Researcher: What surface does this nanobody cover on its target, a DUF7448 domain-containing protein?

The target is: MRIKEINDYYILFDNGGILTYSHEQDCCENNYADFKAIDDIAKACEFNEFLIFEEVAGSGFRFGNVGKMVFVPCYSEQNGYYSSMIEIIYNGERVTWVECELIEYD

The starting binder is: QVQLVESGGGMVQPGGSLRLSCAASGFTISTAFMSWVRRAPGKGPEWVSTIYEPLGIKSYAESVEGRFTISRDNAKNTLYLQMNSLKPEDTALYYCAKILGGYSVLGAGYWGQGTQVTVSS

Structure prediction before any mutation:
Amino acid sequence: MRIKEINDYYILFDNGGILTYSHEQDCCENNYADFKAIDDIAKACEFNEFLIFEEVAGSGFRFGNVGKMVFVPCYSEQNGYYSSMIEIIYNGERVTWVECELIEYD
Amino acid sequence: QVQLVESGGGMVQPGGSLRLSCAASGFTISTAFMSWVRRAPGKGPEWVSTIYEPLGIKSYAESVEGRFTISRDNAKNTLYLQMNSLKPEDTALYYCAKILGGYSVLGAGYWGQGTQVTVSS
């Protein structure tokens, strides 16, 4: 399978797979996966349908196949009082938690 | 109990149309990753279409894009596949599926019994 579409909220694969994130916002934090920041070479890769997911704590996560992993940076924009965690959702189910890179203001 | 019951299949000539239905029970389709999958005679399963309600996403296999439309009726907890401009290669047993998470669309899930679509002169 290959990536068909990338936007701010999800990656759509050409076999109907969907990779996204979820965060139950508490108040004032903005936690997200930056799917648009993935490497352009990775956007053209062909993957096996059985993806592997690995947290990179404090930075984001990787997805792909053995020897062919793609990094997705994840960020938490906040004042330091809130959770920096998100869920990574593949085909409607959580596959990992991610501790995002903290972008603290104030 | 999760149950999926497909209906609306039949025989149709090339260029014809059919609307498939999938009555779901034991879960709410509005929060589920739902797909249509087909199996042609002598072939393995082929993904046809996906709807993912939380993001409002509808997607289609290249072979059916522009001809097929996935939709749902949340009040009836029912999934639909409108199939237009049918071709002989669309002949297959069509399944409605609730995909069990984290895996490929053709992976583990709850499947109905299927409804037969036959496109022939």

Modeller: It covers several strands and their adjoining loops. On the target, Y10, L12 and I18 offer a hydrophobic patch, G16 leaves backbone accessible, and N15, E49 and N91 supply polar loop groups. Every structure and binding outcome here is computed rather than measured. Numbering runs sequentially along each chain, without an antibody scheme.

The binder's CDR2 lays Y52, L55, I57 and S59 across the hydrophobic patch, while F33 in CDR1 rests on target I18, N91 and G92. From the framework, W47 covers target D14 through G16, and E65 forms a salt bridge with target K4. CDR3 reaches target G16, E49, Y90 and N91. Each swap is made in the best binder so far, the parent, and judged against it.

Researcher: Is the binder worse than its parent after Y103E in CDR3?

Modeller: No, it is predicted to bind about the same. Tyrosine and glutamate both hydrogen-bond to target N91 through their backbone, which may explain why trading a ring for a charge matters so little.

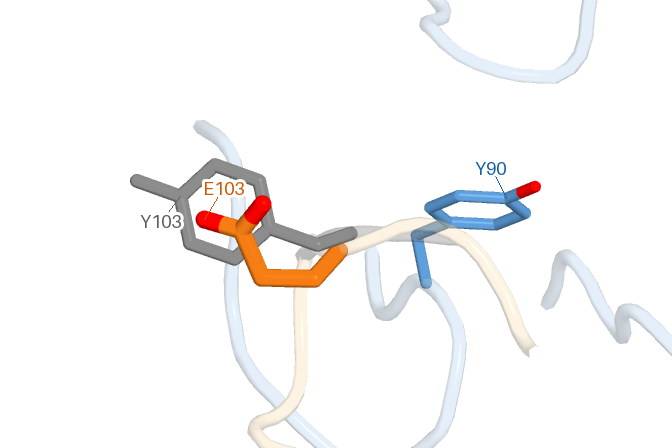
Y103E near target Y90, with the old side chain gray, the new one orange and the target blue. These views use one predicted model apiece and draw its polar contacts as dashes; the description keeps to bonds found in a majority of the models.

Researcher: Is the S104G variant, next door, an improvement?

Modeller: No, it is predicted to be on par. Serine lies against target E49 and hydrogen-bonds to it, whereas glycine only grazes that area. A new bond from the backbone of binder V105 to target E49 may compensate.

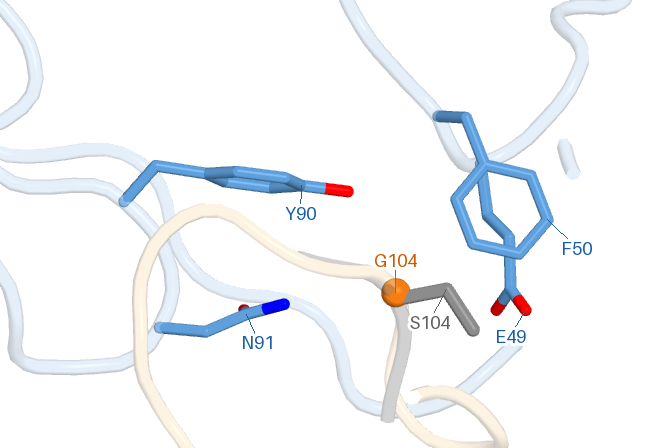
S104G with target E49, F50, Y90 and N91.

Researcher: Tell me whether Y103Q gains or loses affinity.

Modeller: Neither; predicted affinity is essentially unchanged. Glutamine keeps the backbone bond to target N91, which needs no particular side chain. The starting binder remains the parent.

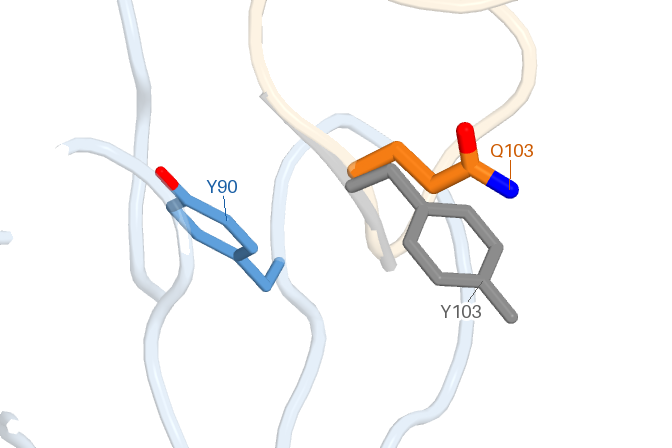
Y103Q near target Y90.

Researcher: Is binding worse after G101L in CDR3?

Modeller: Yes, it is predicted to be far worse. Glycine skims target Y90, N91 and E93, and with leucine the binder cannot be placed reliably. The loop may need glycine's small size or flexibility, though there are no dependable new contacts to show which.

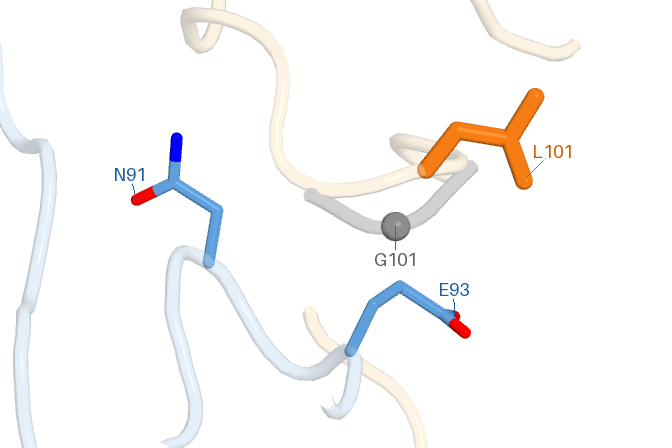
G101L with target N91 and E93.

Researcher: Does F33S in CDR1 improve on the parent?

Modeller: No, it is a predicted step backward. Phenylalanine covers target I18, N91 and G92, while serine makes no lasting contact. Binder Y52 shifts toward target L12 and G16, binder L55 leaves target T20, and binder G102 trades its bond with target Y90 for one with E93. The ring probably helps seat the binder.

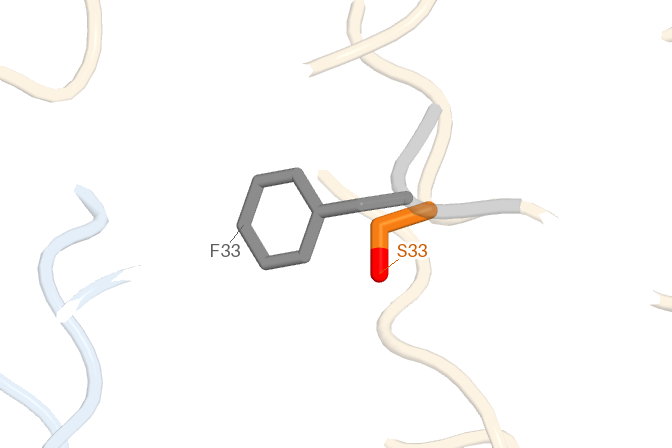
F33S, with the old binder laid onto the new pose and no target residue close enough to draw.

Researcher: Does G101Q gain or lose affinity?

Modeller: It loses predicted affinity. Glycine's light contact again gives way to an uncertain placement. Since both a polar and a hydrophobic replacement suffer, size or backbone freedom seems more important here than polarity.

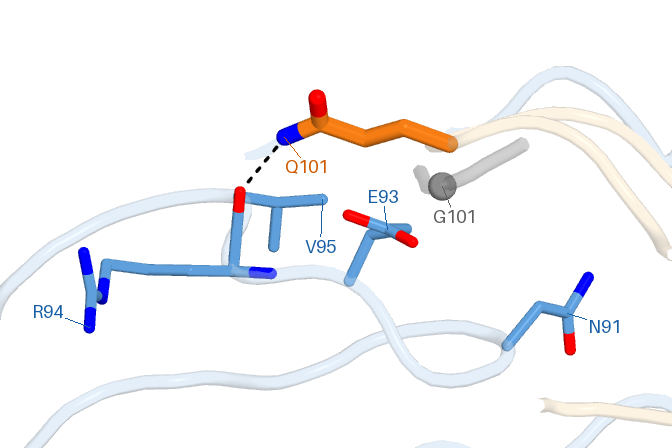
G101Q with target N91, E93, R94 and V95.

Researcher: Does T50Q in CDR2 make a worse binder?

Modeller: Yes, modelled binding is worse. Threonine just brushes target G16 and I18. Glutamine presses against that glycine, and binder V105 picks up target N15. Added contact does not explain a loss, but the longer polar side chain may fit poorly there.

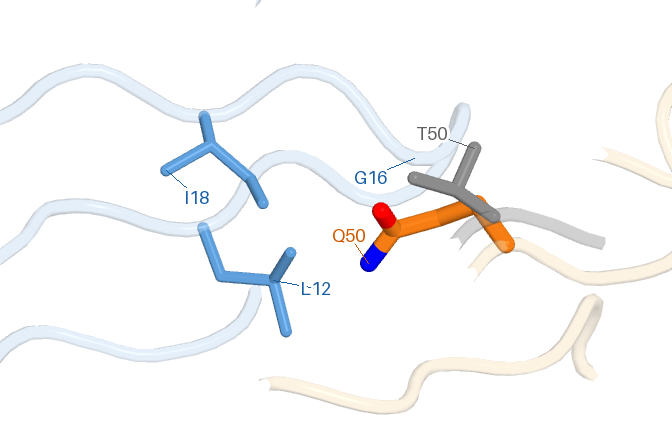
T50Q with target L12, G16 and I18.

Researcher: Is the F33H variant an improvement?

Modeller: Yes, a predicted improvement, and it becomes the parent. Histidine keeps phenylalanine's packing against target I18 and N91, gives up G92, and adds hydrogen bonds to target N91 and the G16 backbone. A ring with polar nitrogens seems to suit this boundary between hydrophobic and polar surface, where serine offers polarity without the reach.

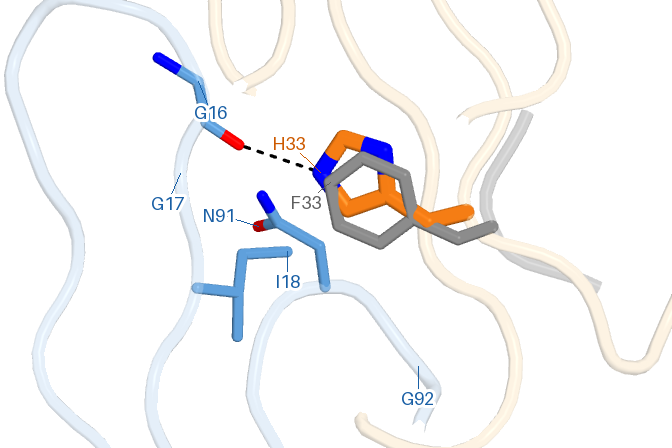
F33H with target G16, G17, I18, N91 and G92.

Researcher: Tell me whether S59Y in CDR2 gains or loses affinity.

Modeller: It loses affinity in the prediction. Serine rests on target L12. Tyrosine spreads over target K4, L12, G16 and I18 and bonds to the backbone of G16 and G17, but binder E65 loses its salt bridge to target K4. That loss or crowding may contribute; the contacts alone do not settle it.

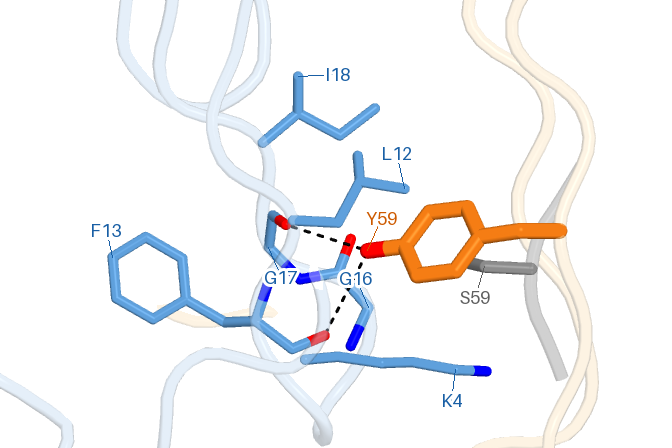
S59Y with target K4, L12, G16, G17 and I18.

Researcher: Is the binder worse after Y103W?

Modeller: No, it is predicted to bind better, and W103 joins H33 in the parent. In place of tyrosine's backbone bond to target N91, tryptophan lies against target N15 and hydrogen-bonds to its backbone, while its own backbone bonds to target E49. The indole's broad face and NH donor plausibly make this possible.

The surroundings rearrange too. Binder K98 forms a salt bridge with target E93, binder L100 packs against the same residue, and binder S104 trades packing for a backbone bond at target E49. Binder V105 leaves target G16, and the salt bridge to target K4 goes.

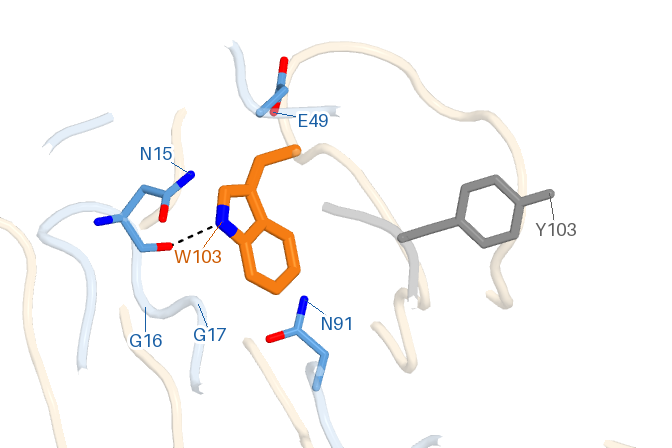
Y103W, with the old binder laid onto the new pose, beside target N15, G16, E49 and N91.

Researcher: Does W103V improve on this parent?

Modeller: No, it is a large predicted step backward. Valine gives up tryptophan's contacts with target N15 and E49 and reverts to the backbone bond with N91. Both contacts with target E93 disappear as well. A short side chain with no donor apparently cannot support the new loop arrangement.

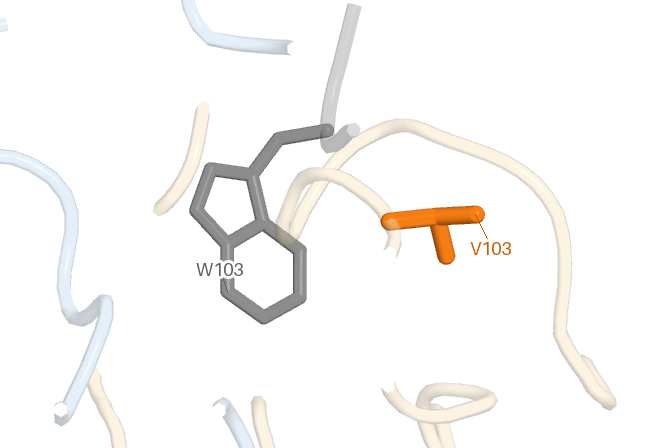
W103V, with the old binder laid onto the new pose and no target residue within drawing range.

Researcher: Does I99T in CDR3 gain or lose affinity?

Modeller: Neither; computed affinity is about the same. Threonine sits against target N91, which isoleucine only grazes. Binder Y60 and E65 engage target K4, while the target E93 contacts and packing against N15 are lost. These changes may offset each other, and the parent keeps I99.

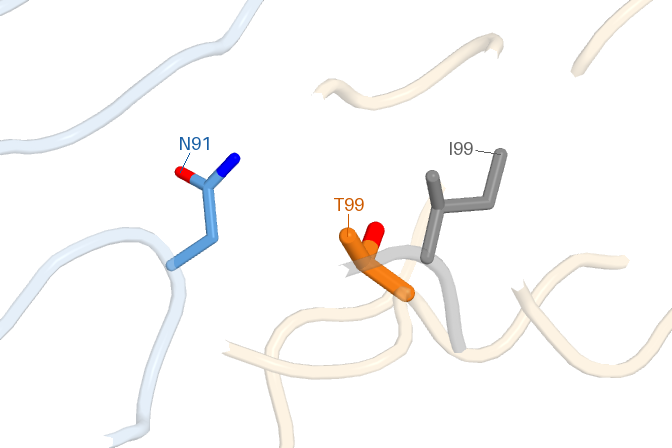
I99T beside target N91.

Researcher: Is binding worse after I57V in CDR2?

Modeller: Yes, it is predicted to be worse. Both side chains contact target Y10 and I18, but valine is a carbon smaller and may fill the patch less snugly. Binder H33 also loses its bond to target N91, and binder W103 shifts its packing from target N15 to F50, so the cost may be partly indirect.

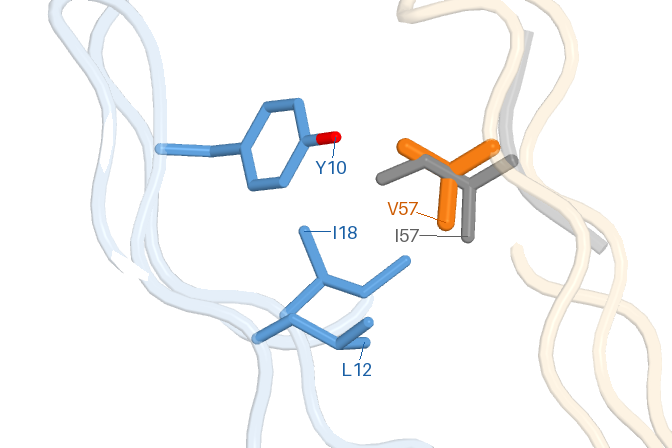
I57V with target Y10, L12 and I18.

Researcher: Is the T50I variant an improvement?

Modeller: No, it is a major predicted setback. Threonine sits lightly beside target G16 and I18, whereas isoleucine leaves the binding arrangement uncertain. Taken with glutamine, this suggests little room for extra bulk.

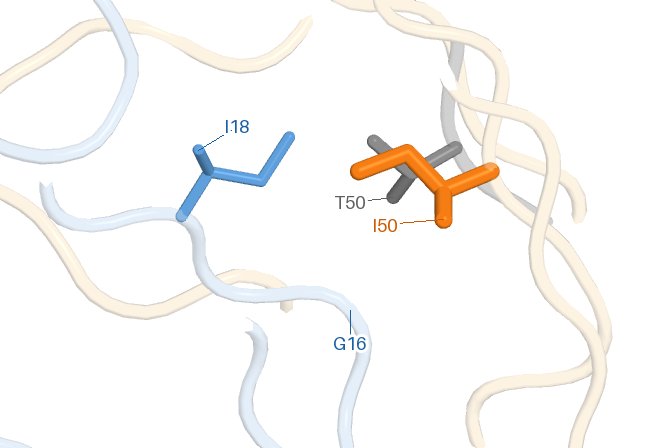
T50I with target G16 and I18.

Researcher: Tell me whether G102S in CDR3 gains or loses affinity.

Modeller: It loses predicted affinity. Glycine skims target E49 and F50, and serine is similarly peripheral. However, binder W103 stops packing against target N15, and both it and binder S104 lose their backbone bonds to target E49. Glycine probably permits a loop shape that positions its neighbours.

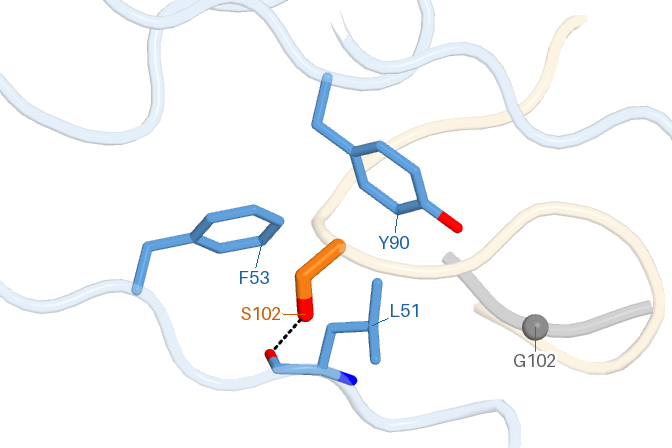
G102S, with the old binder laid onto the new pose, near target L51, F53 and Y90.

Researcher: Does W103N make a worse binder than the parent?

Modeller: Yes, it is expected to bind worse. Asparagine loses the hold on target N15 and only brushes E49 and Y90, while binder S104 loses its backbone bond to target E49. An amide can donate a hydrogen bond, but presumably lacks the indole's reach and surface.

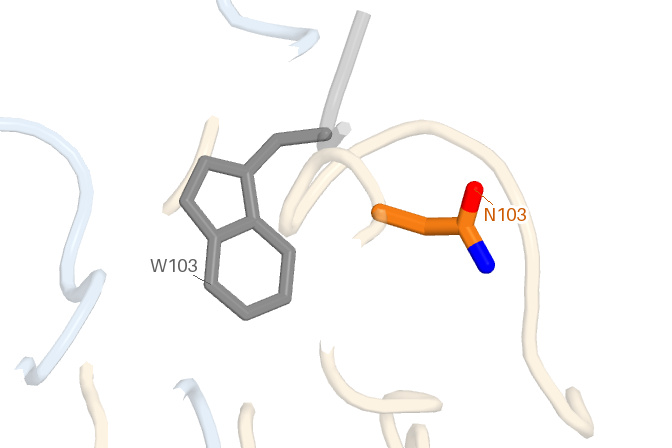
W103N, with the old binder laid onto the new pose and no target residue near enough to show.

Researcher: Is I99V an improvement?

Modeller: No, it is modelled as on par, so the parent stays. Both side chains make only glancing contact with target N91. As with threonine, a smaller branched residue seems tolerated here.

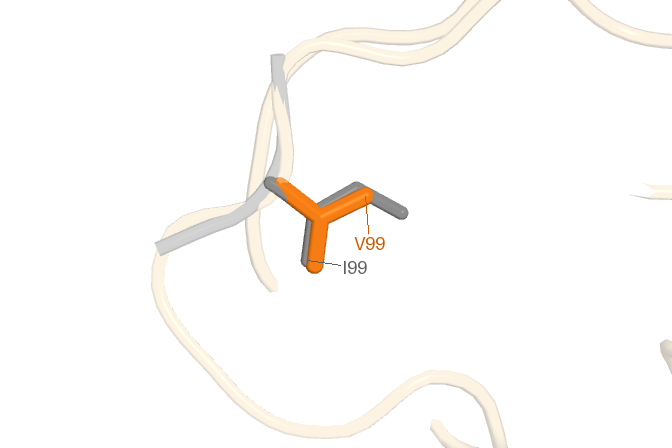
I99V, with no target residue close enough to draw.

Researcher: Does W103E gain or lose affinity?

Modeller: It loses computed affinity. Glutamate exchanges tryptophan's contacts with target N15 and E49 for the backbone bond to N91, and binder L100 leaves target E93. Glutamate matches tyrosine in the starting binder, probably because there is no hold on target N15 to lose.

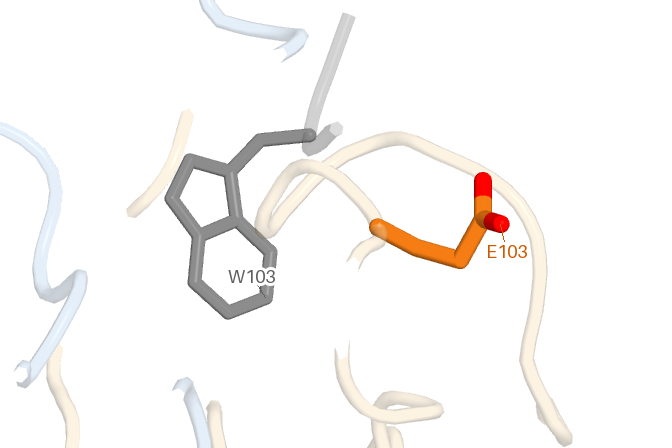
W103E, with the old binder laid onto the new pose and no target residue within drawing range.

Researcher: Is the binder worse after T50N?

Modeller: Yes, predicted binding is far worse. Threonine's slight contact with target G16 and I18 gives way to no trustworthy placement, so contacts cannot explain the loss. Asparagine is only a little larger, which suggests that threonine's shape or hydroxyl matters as well as its size.

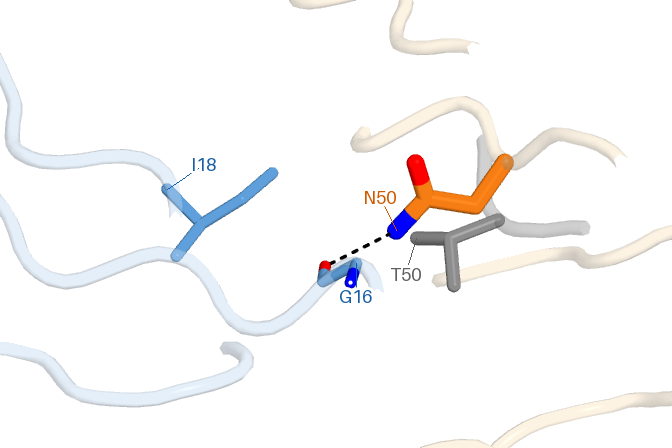
T50N with target G16 and I18.

Researcher: Which design comes out best overall?

Modeller: The one carrying F33H and Y103W. It is predicted to bind far better than the start, with moderate confidence in the modelled interface.

Its sequence is: QVQLVESGGGMVQPGGSLRLSCAASGFTISTAHMSWVRRAPGKGPEWVSTIYEPLGIKSYAESVEGRFTISRDNAKNTLYLQMNSLKPEDTALYYCAKILGGWSVLGAGYWGQGTQVTVSS

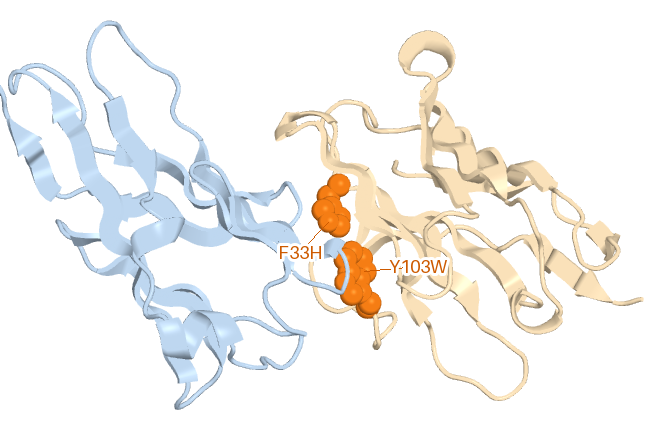
The whole final complex, with the target pale blue, the binder pale orange and the side chains from F33H and Y103W as orange spheres.

Researcher: What does this target want from a binder?

Modeller: The predictions favor rings that both pack and hydrogen-bond to accessible target backbone. Histidine at binder position 33 serves target G16, I18 and N91. Tryptophan at binder position 103 engages target N15, with CDR3 arranged so that S104 meets target E49, V105 meets target F50, and K98 and L100 meet target E93.

They also favor keeping the strands covered by binder Y52, L55 and I57, with isoleucine preferred to valine at 57. Binder W47 covers target N15 and G16, though like binder Y52 and L55 it has no swap to test its importance.

Some lightly contacting binder residues appear just as important to preserve: threonine at 50 and glycine at 101 and 102. Position 99 is more forgiving. The predictions argue against removing the ring at 33, shrinking the tryptophan at 103, or adding bulk at 50 or 59 merely to touch more of the target.